# Substitutions in a nanobody against casein kinase II subunit beta

The surface covered by this nanobody is a largely polar patch of helix and loop on casein kinase II subunit beta from *Gongylonema pulchrum*, where acidic side chains lie alongside a histidine, a glutamine and a lysine.

Target sequence: MFQIRVISFLLDKSGKVDHQLVRESAKMLYGLIHARYILTDEGVLAMLDKWHEQEFGVCPRFHCEKQPVLPIGLSDAPGESTVKVYCPRCQDIYVPKSSKHQNIDGAYFGTGFPHNLFLAHPKERPLAPRGTSFR

Starting nanobody: QVQLQESGGGLVQPGGSLRLSCAASGFISSLSFARWYRQAPGEEREFVAFINLKSGSTNYADSVKGRFTISRDNGKNTLYLQMNSLKPEDTAVYFCVARARGQPLSWGQGTQVTVSS

Here is the predicted structure of the unmutated complex.
Amino acid sequence: MFQIRVISFLLDKSGKVDHQLVRESAKMLYGLIHARYILTDEGVLAMLDKWHEQEFGVCPRFHCEKQPVLPIGLSDAPGESTVKVYCPRCQDIYVPKSSKHQNIDGAYFGTGFPHNLFLAHPKERPLAPRGTSFR
Amino acid sequence: QVQLQESGGGLVQPGGSLRLSCAASGFISSLSFARWYRQAPGEEREFVAFINLKSGSTNYADSVKGRFTISRDNGKNTLYLQMNSLKPEDTAVYFCVARARGQPLSWGQGTQVTVSS
Repeated sequence: MFQIRVISFLLDKSGKVDHQLVRESAKMLYGLIHARYILTDEGVLAMLDKWHEQEFGVCPRFHCEKQPVLPIGLSDAPGESTVKVYCPRCQDIYVPKSSKHQNIDGAYFGTGFPHNLFLAHPKERPLAPRGTSFR
Repeated sequence: QVQLQESGGGLVQPGGSLRLSCAASGFISSLSFARWYRQAPGEEREFVAFINLKSGSTNYADSVKGRFTISRDNGKNTLYLQMNSLKPEDTAVYFCVARARGQPLSWGQGTQVTVSS
């Protein structure tokens, strides 16, 4: 179970918790911690499970034969782009099909996550698309 | 690490049906997904069917959609591939693939399906 329990107390001038600021700060903190966590050995294993379960969908390219895709950011900086999906079979990047993922900040996954996963677990790398020469 | 063994293959006429079974050494309730692949001689291995064992969602290769059904029976600790309306193009060795959380993928040894008159 991945659960990061970080409490950030942000107070207004009356000393009371500003709940909107706390919620926004907690989302960003969780996202940035998430990006770091998924690069750890334990986080990579959790993401491998999600990947094989097709949590992020499958490649839209016909010759990739429903290859599960992985989340990838186009930037490590928050606020620059939403998360995309990377197909490790054709090695291209696509917009996620699920509305669940379309508004997530790409920095919460980062630019290097899929490459780190396959460096740590090279036997998980899929075969090339059917009938291909590489691009 | 889970051990997988397929069974139920054989010779069948076009239009016929077979049900493949995949027995697991551990409980299938501990697996997160299962897949079936197939491979004809001299061909690349081809995806056939997928099931997410947590949610029950499925996905199929376009060539088998509507004809094949992947399923599970936790009581018998077995995964299945029901194959209906079989065609000669379905002739292949069929492999069951699954994984327990945090372990490498496990592949079965394969079972031969031959569709011929």

Numbering is sequential along each chain and follows no antibody scheme. All three of the binder's complementarity-determining regions (CDRs) meet the target around Asp49, His52 and Glu53, while its framework reaches target Glu65 and Lys66. Every structure and outcome here is a computational prediction, with no experimental measurement behind it. Each mutant is made from and compared with the working design, the best so far, and its substitutions are kept only if it is superior.

## 1. Arg35Glu/Phe50Tyr

In CDR1, Arg35 hydrogen-bonds to the backbone and side chain of target His52, while Phe50 in CDR2 rests against target Glu53 and Gln54. The mutant is far inferior by the score and has no reliable pose. Placing a carboxylate near an acidic surface is a plausible cause, although the tyrosine may contribute.

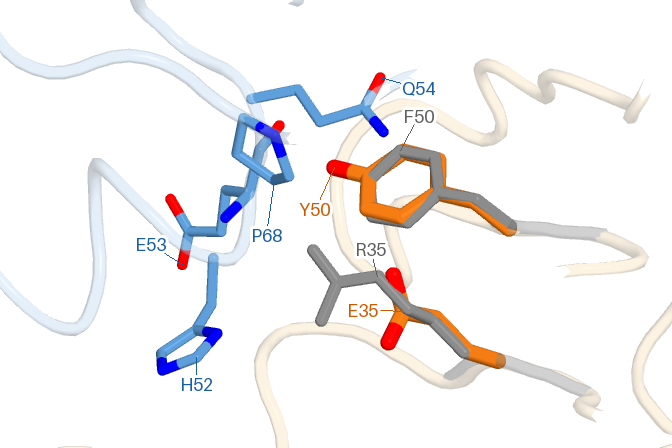
Arg35Glu/Phe50Tyr is overlaid on the earlier pose, with old side chains gray, new ones orange, and target His52, Glu53, Gln54 and Pro68 blue. Each close-up shows one of several predicted models, with close polar atoms joined by dashes; the text counts only contacts that most of the models share.

## 2. Arg35Thr/Asn59Thr/Arg101Thr

Threonine replaces Arg35, the partner of target His52; Asn59 in CDR2, which hydrogen-bonds to target Gln54 and touches Lys66; and Arg101 in CDR3, which pairs with target Asp49. By the score, the result is far inferior. Its placement is uncertain, perhaps because short, neutral threonines cannot supply the arginines' reach or charge.

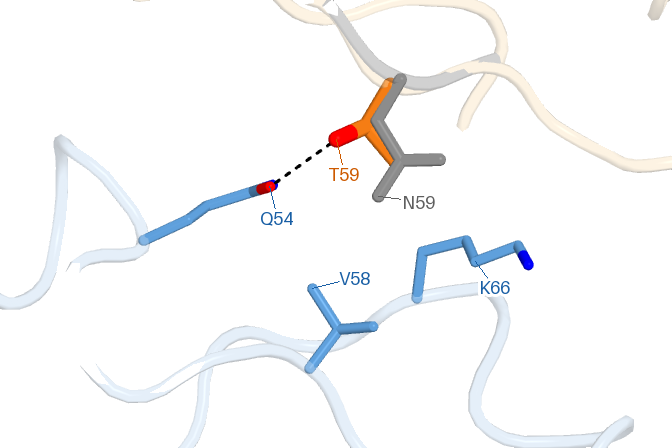
Asn59Thr is shown with target Gln54, Val58 and Lys66.

## 3. Phe33Tyr

Phe33 in CDR1 lies against target His52, and tyrosine adds a hydroxyl to its ring. This mutant is inferior by the score. No dependable pose emerges, but the hydroxyl may lack room or a hydrogen-bonding partner.

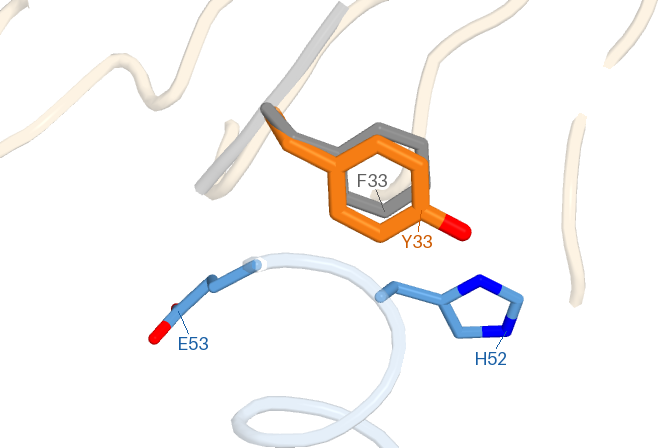
Phe33Tyr is overlaid on the earlier pose beside target His52 and Glu53.

## 4. Leu105Ala

Alanine shortens Leu105, a CDR3 residue that also touches target His52. The substitution proves inferior by the score and leaves the complex poorly defined. Lost packing against the histidine could matter while the rest of the loop is unchanged.

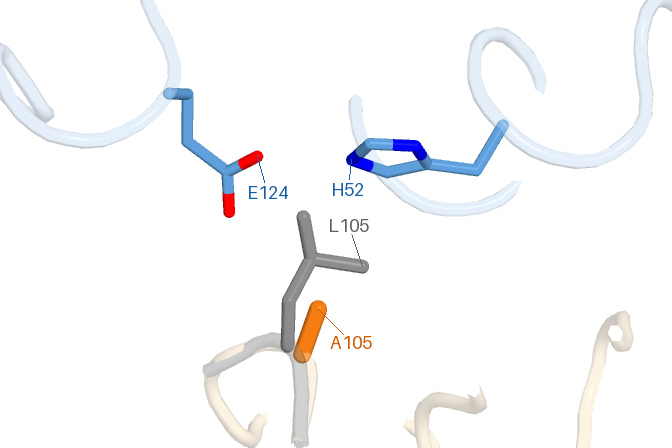
Leu105Ala is superimposed on the earlier pose near target His52 and Glu124.

## 5. Phe33His/Asn59Thr/Arg99Lys

Phe33 contacts target His52, and Asn59 contacts target Gln54 and Lys66. Arg99 in CDR3 lies against target Leu48 and His52 and forms salt bridges with Asp49 and Glu124. Changing all three gives a design far inferior by the score, without a credible pose. Contacts may weaken in every CDR at once, and no single substitution can be blamed.

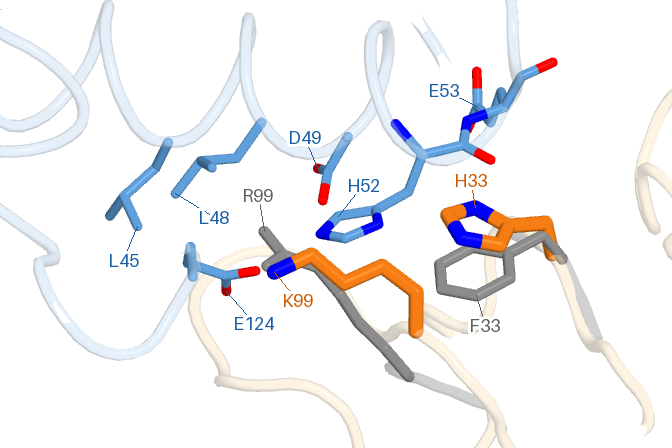
Arg99Lys and Phe33His are overlaid on the earlier pose with target Leu45, Leu48, Asp49, His52, Glu53 and Glu124.

## 6. Phe50Trp

Tryptophan enlarges the CDR2 ring that sits against target Glu53 and Gln54. By the score, it is inferior to phenylalanine. Its contacts cannot be assigned with confidence, though the indole may be too bulky for this site.

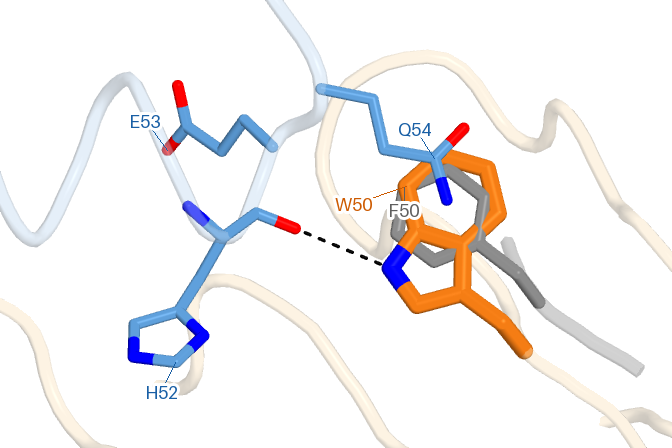
Phe50Trp appears beside target His52, Glu53 and Gln54.

## 7. Phe33Leu

Leucine puts a branched aliphatic group where Phe33 meets target His52. The mutant is inferior by the score and cannot be placed reliably. Together with the tyrosine result, this suggests that the histidine is best matched by a flat, nonpolar ring.

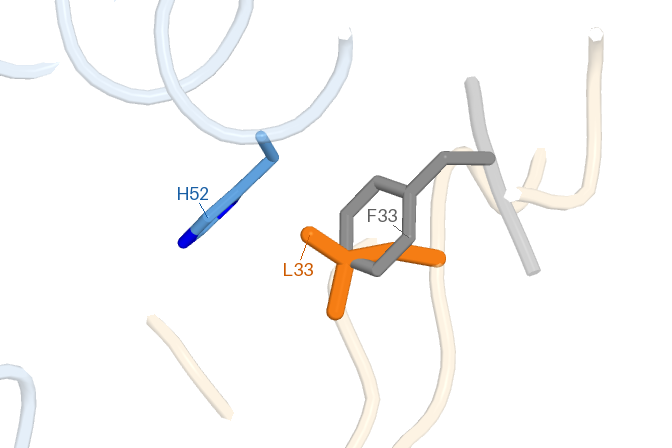
Phe33Leu is shown next to target His52.

## 8. Leu105Pro

Proline takes the place of the CDR3 leucine that touches target His52. The outcome is inferior by the score, with no well-defined pose. Like alanine, proline gives up the leucine's reach, and it may also restrict the loop unfavorably.

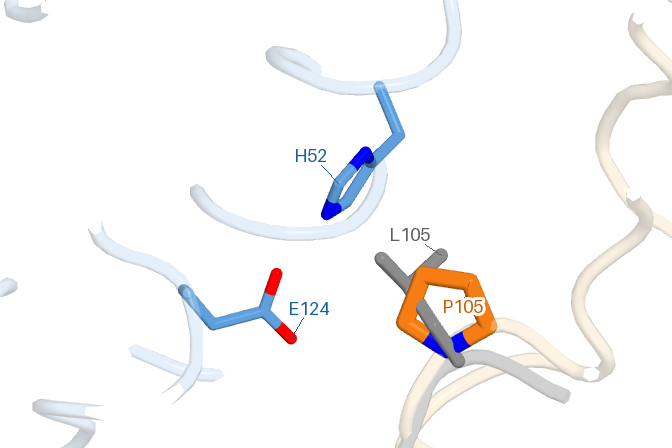
Leu105Pro appears with target His52 and Glu124.

## 9. Lys54Arg/Arg99Lys/Leu105Gly

Lys54 in CDR2 lies against target Glu53 and forms a salt bridge with it. Arg99 contacts target Leu48, Asp49, His52 and Glu124, and Leu105 touches the same histidine. This combination is superior by the score and becomes the working design.

The binder shifts on the target. Arg54 keeps the salt bridge to target Glu53, Lys99 keeps the one to target Asp49, and Gly105 has no persistent contact. Arg101 now leans on target Asp49 and pairs with Glu53, while the backbone of Gly102 hydrogen-bonds to target Asp49. Arg35 loses its bond to the side chain of target His52 but retains the backbone bond.

Glycine may allow a CDR3 conformation that alanine and proline do not, although the three substitutions cannot be credited separately. Arg99Lys also occurs in the far inferior fifth mutant, which shows how little a combination reveals about one member.

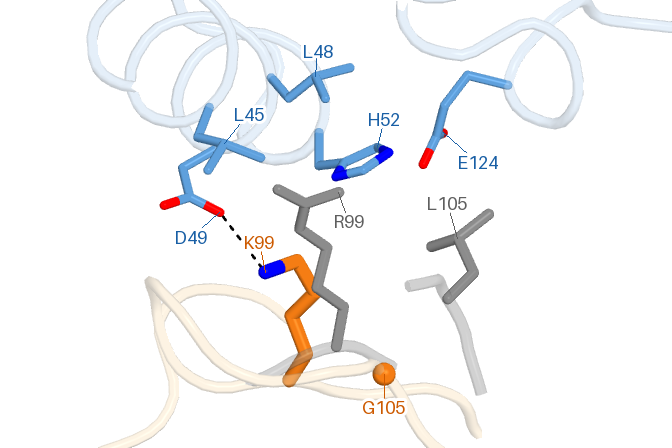
Arg99Lys and Leu105Gly are shown with target Leu45, Leu48, Asp49, His52 and Glu124.

## 10. Arg35Asn/Arg54Lys/Arg101Lys

Arg35 bonds to the backbone of target His52, and Arg54 pairs with target Glu53. Arg101 rests on target Asp49 while bridging to Glu53 and Glu55. Replacing these arginines is far inferior by the score, and no trustworthy pose results. The lysines preserve charge, so the cost may lie in losing the branched hydrogen-bonding groups of arginine, or in the shorter, neutral residue at position 35.

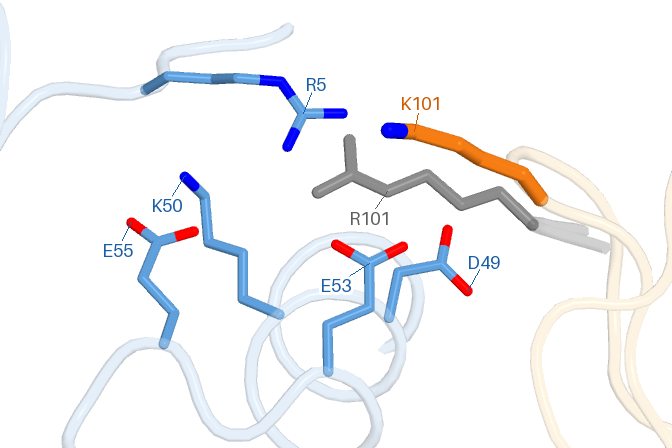
Arg101Lys is drawn with target Arg5, Asp49, Lys50, Glu53 and Glu55.

## 11. Phe33Pro

Proline replaces the CDR1 ring lying on target His52. By the score, this mutant is far inferior. Its position on the target is unresolved; proline removes both the aromatic surface and a backbone amide hydrogen, and may distort the loop.

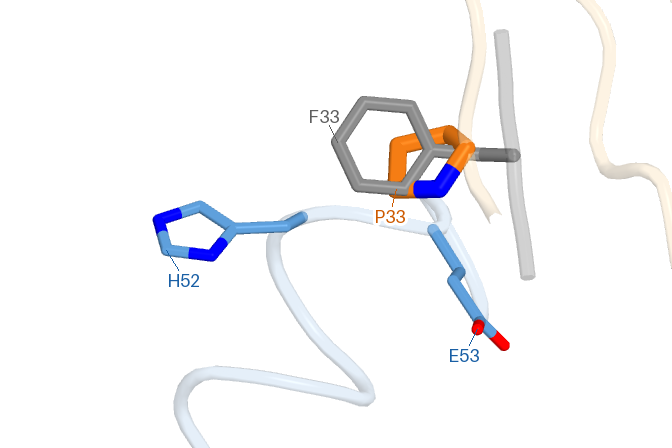
Phe33Pro is shown beside target His52 and Glu53.

## 12. Arg101Gly/Gly102Ser

These CDR3 neighbors both contact target Asp49, and Arg101 also pairs with target Glu53 and Glu55. The double mutant is far inferior by the score and lacks a convincing pose. Removing the cation from this acidic cluster is a likely cause, though serine may also disturb the backbone at position 102.

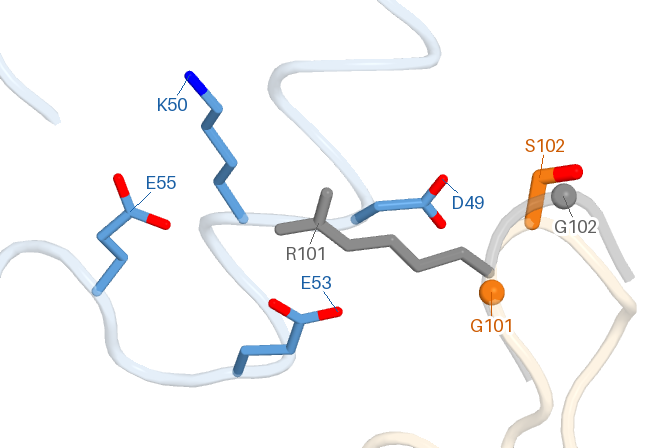
Arg101Gly/Gly102Ser is overlaid on the earlier pose with target Asp49, Lys50, Glu53 and Glu55.

## 13. Ser32Arg

Ser32 in CDR1 sits against target Glu53 and hydrogen-bonds to it. Arginine here is far inferior by the score, and the binding geometry becomes uncertain. Although its charge complements the surface, it probably crowds a glutamate already engaged by binder Arg54 and Arg101.

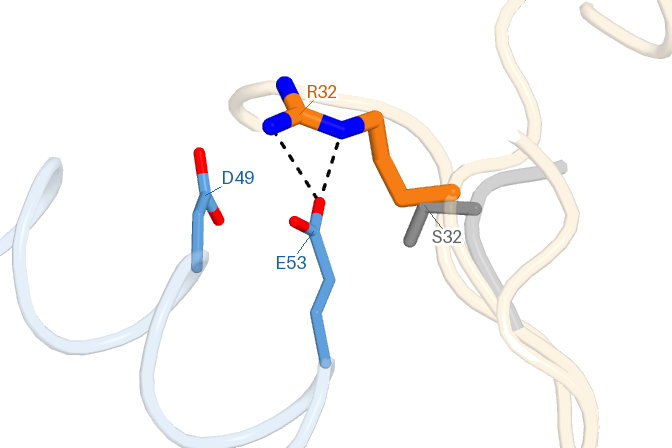
Ser32Arg appears with target Asp49 and Glu53.

## 14. Phe33Pro/Arg101Pro

Prolines replace Phe33, which touches target His52, and Arg101, which engages target Asp49, Glu53 and Glu55. The pair is far inferior by the score, yielding no reliable complex. Since Phe33Pro alone is already very costly, the effect of Arg101Pro cannot be read separately.

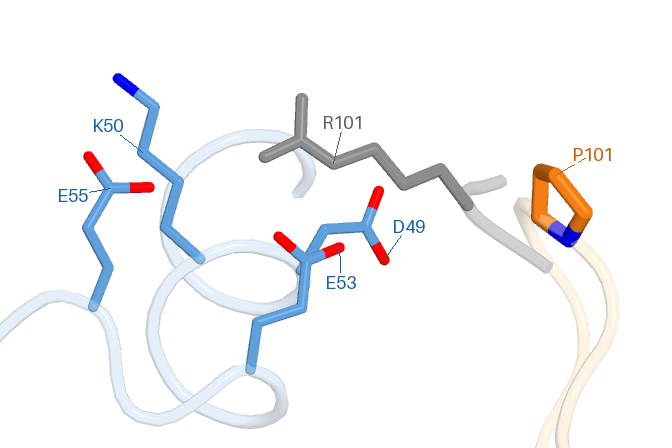
Arg101Pro is superimposed on the earlier pose near target Asp49, Lys50, Glu53 and Glu55.

## 15. Ser55Asp

Ser55 in CDR2 has no persistent contact with the target. The aspartate mutant is superior by the score and is carried forward. Asp55 likewise has no lasting target partner, but framework Trp107 gains a backbone-to-backbone hydrogen bond with target Thr132 and rests against Phe134. The contacts do not explain how the substitution produces these changes.

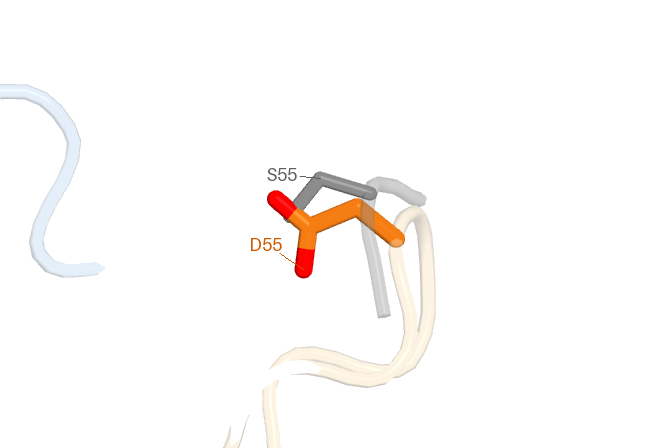
Ser55Asp is shown with no target residue close enough to be drawn.

## 16. Gln103Glu/Pro104Ser

In CDR3, Gln103 makes no lasting target contact, and Pro104 only grazes target Phe134 and Arg135. By the score, the mutant is superior, and both substitutions are kept. The new residues remain just as peripheral, while packing is lost between Lys99 and target His52 and between Trp107 and target Phe134. These contacts do not account for the gain, although altered loop flexibility is one possibility.

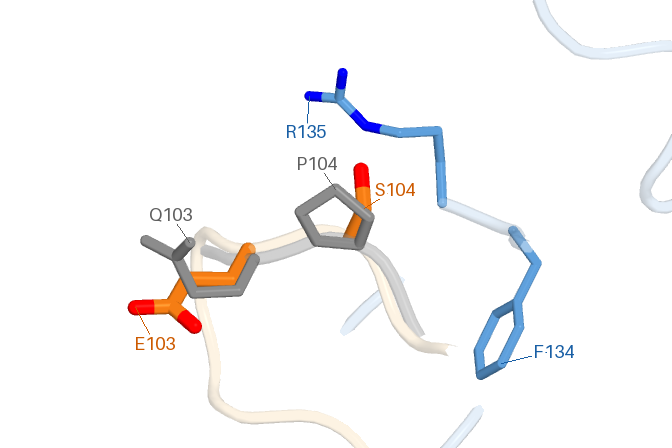
Gln103Glu/Pro104Ser is drawn with target Phe134 and Arg135.

## The final design and what the predictions favor

The best design carries Lys54Arg/Ser55Asp/Arg99Lys/Gln103Glu/Pro104Ser/Leu105Gly. It is far superior to the starting nanobody by the score, and its interface is predicted with moderate confidence.

Final sequence: QVQLQESGGGLVQPGGSLRLSCAASGFISSLSFARWYRQAPGEEREFVAFINLRDGSTNYADSVKGRFTISRDNGKNTLYLQMNSLKPEDTAVYFCVAKARGESGSWGQGTQVTVSS

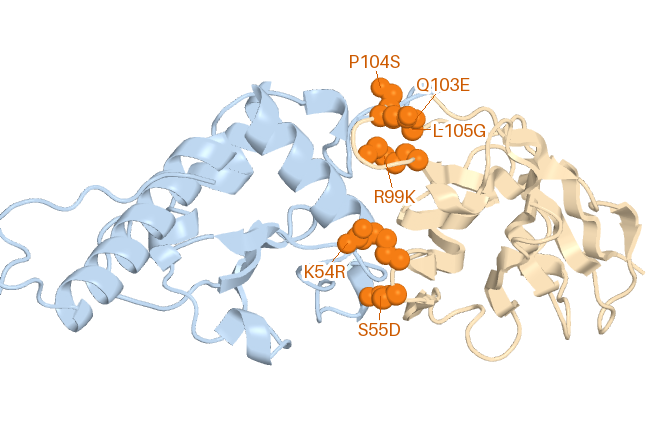
The final complex is shown with the target pale blue, the binder pale orange, and side chains that differ from the start as orange spheres.

The predictions favor long, positively charged side chains facing the target's acids: Lys99 at Asp49, Arg54 at Glu53, and Arg101 at Glu53 and Glu55. They also favor Phe33 and Arg35 against target His52, Phe50 against target Glu53 and Gln54, and a small hydrogen-bonding residue, serine, at binder position 32. Binder Asn52, Asn59 and Asp62 add polar contacts to target Glu53, Gln54 and Lys66 respectively, although none is tested alone.

In the preferred CDR3, glycines contribute through their backbones, Gly102 to target Asp49 and Gly105 to target Phe134. That target ring also meets binder Phe33, Val97 and Lys99, while Trp107 lies along target Arg130 and Thr132. Added acidic residues are accepted at binder positions 55 and 103, outside direct contact.

On this evidence, the changes to avoid are replacing Phe33, enlarging Ser32 or Phe50, putting alanine or proline at position 105 of the starting loop, and combinations that remove Arg35 or Arg101. Positive charge appears to suit this target only where the side chain also fits.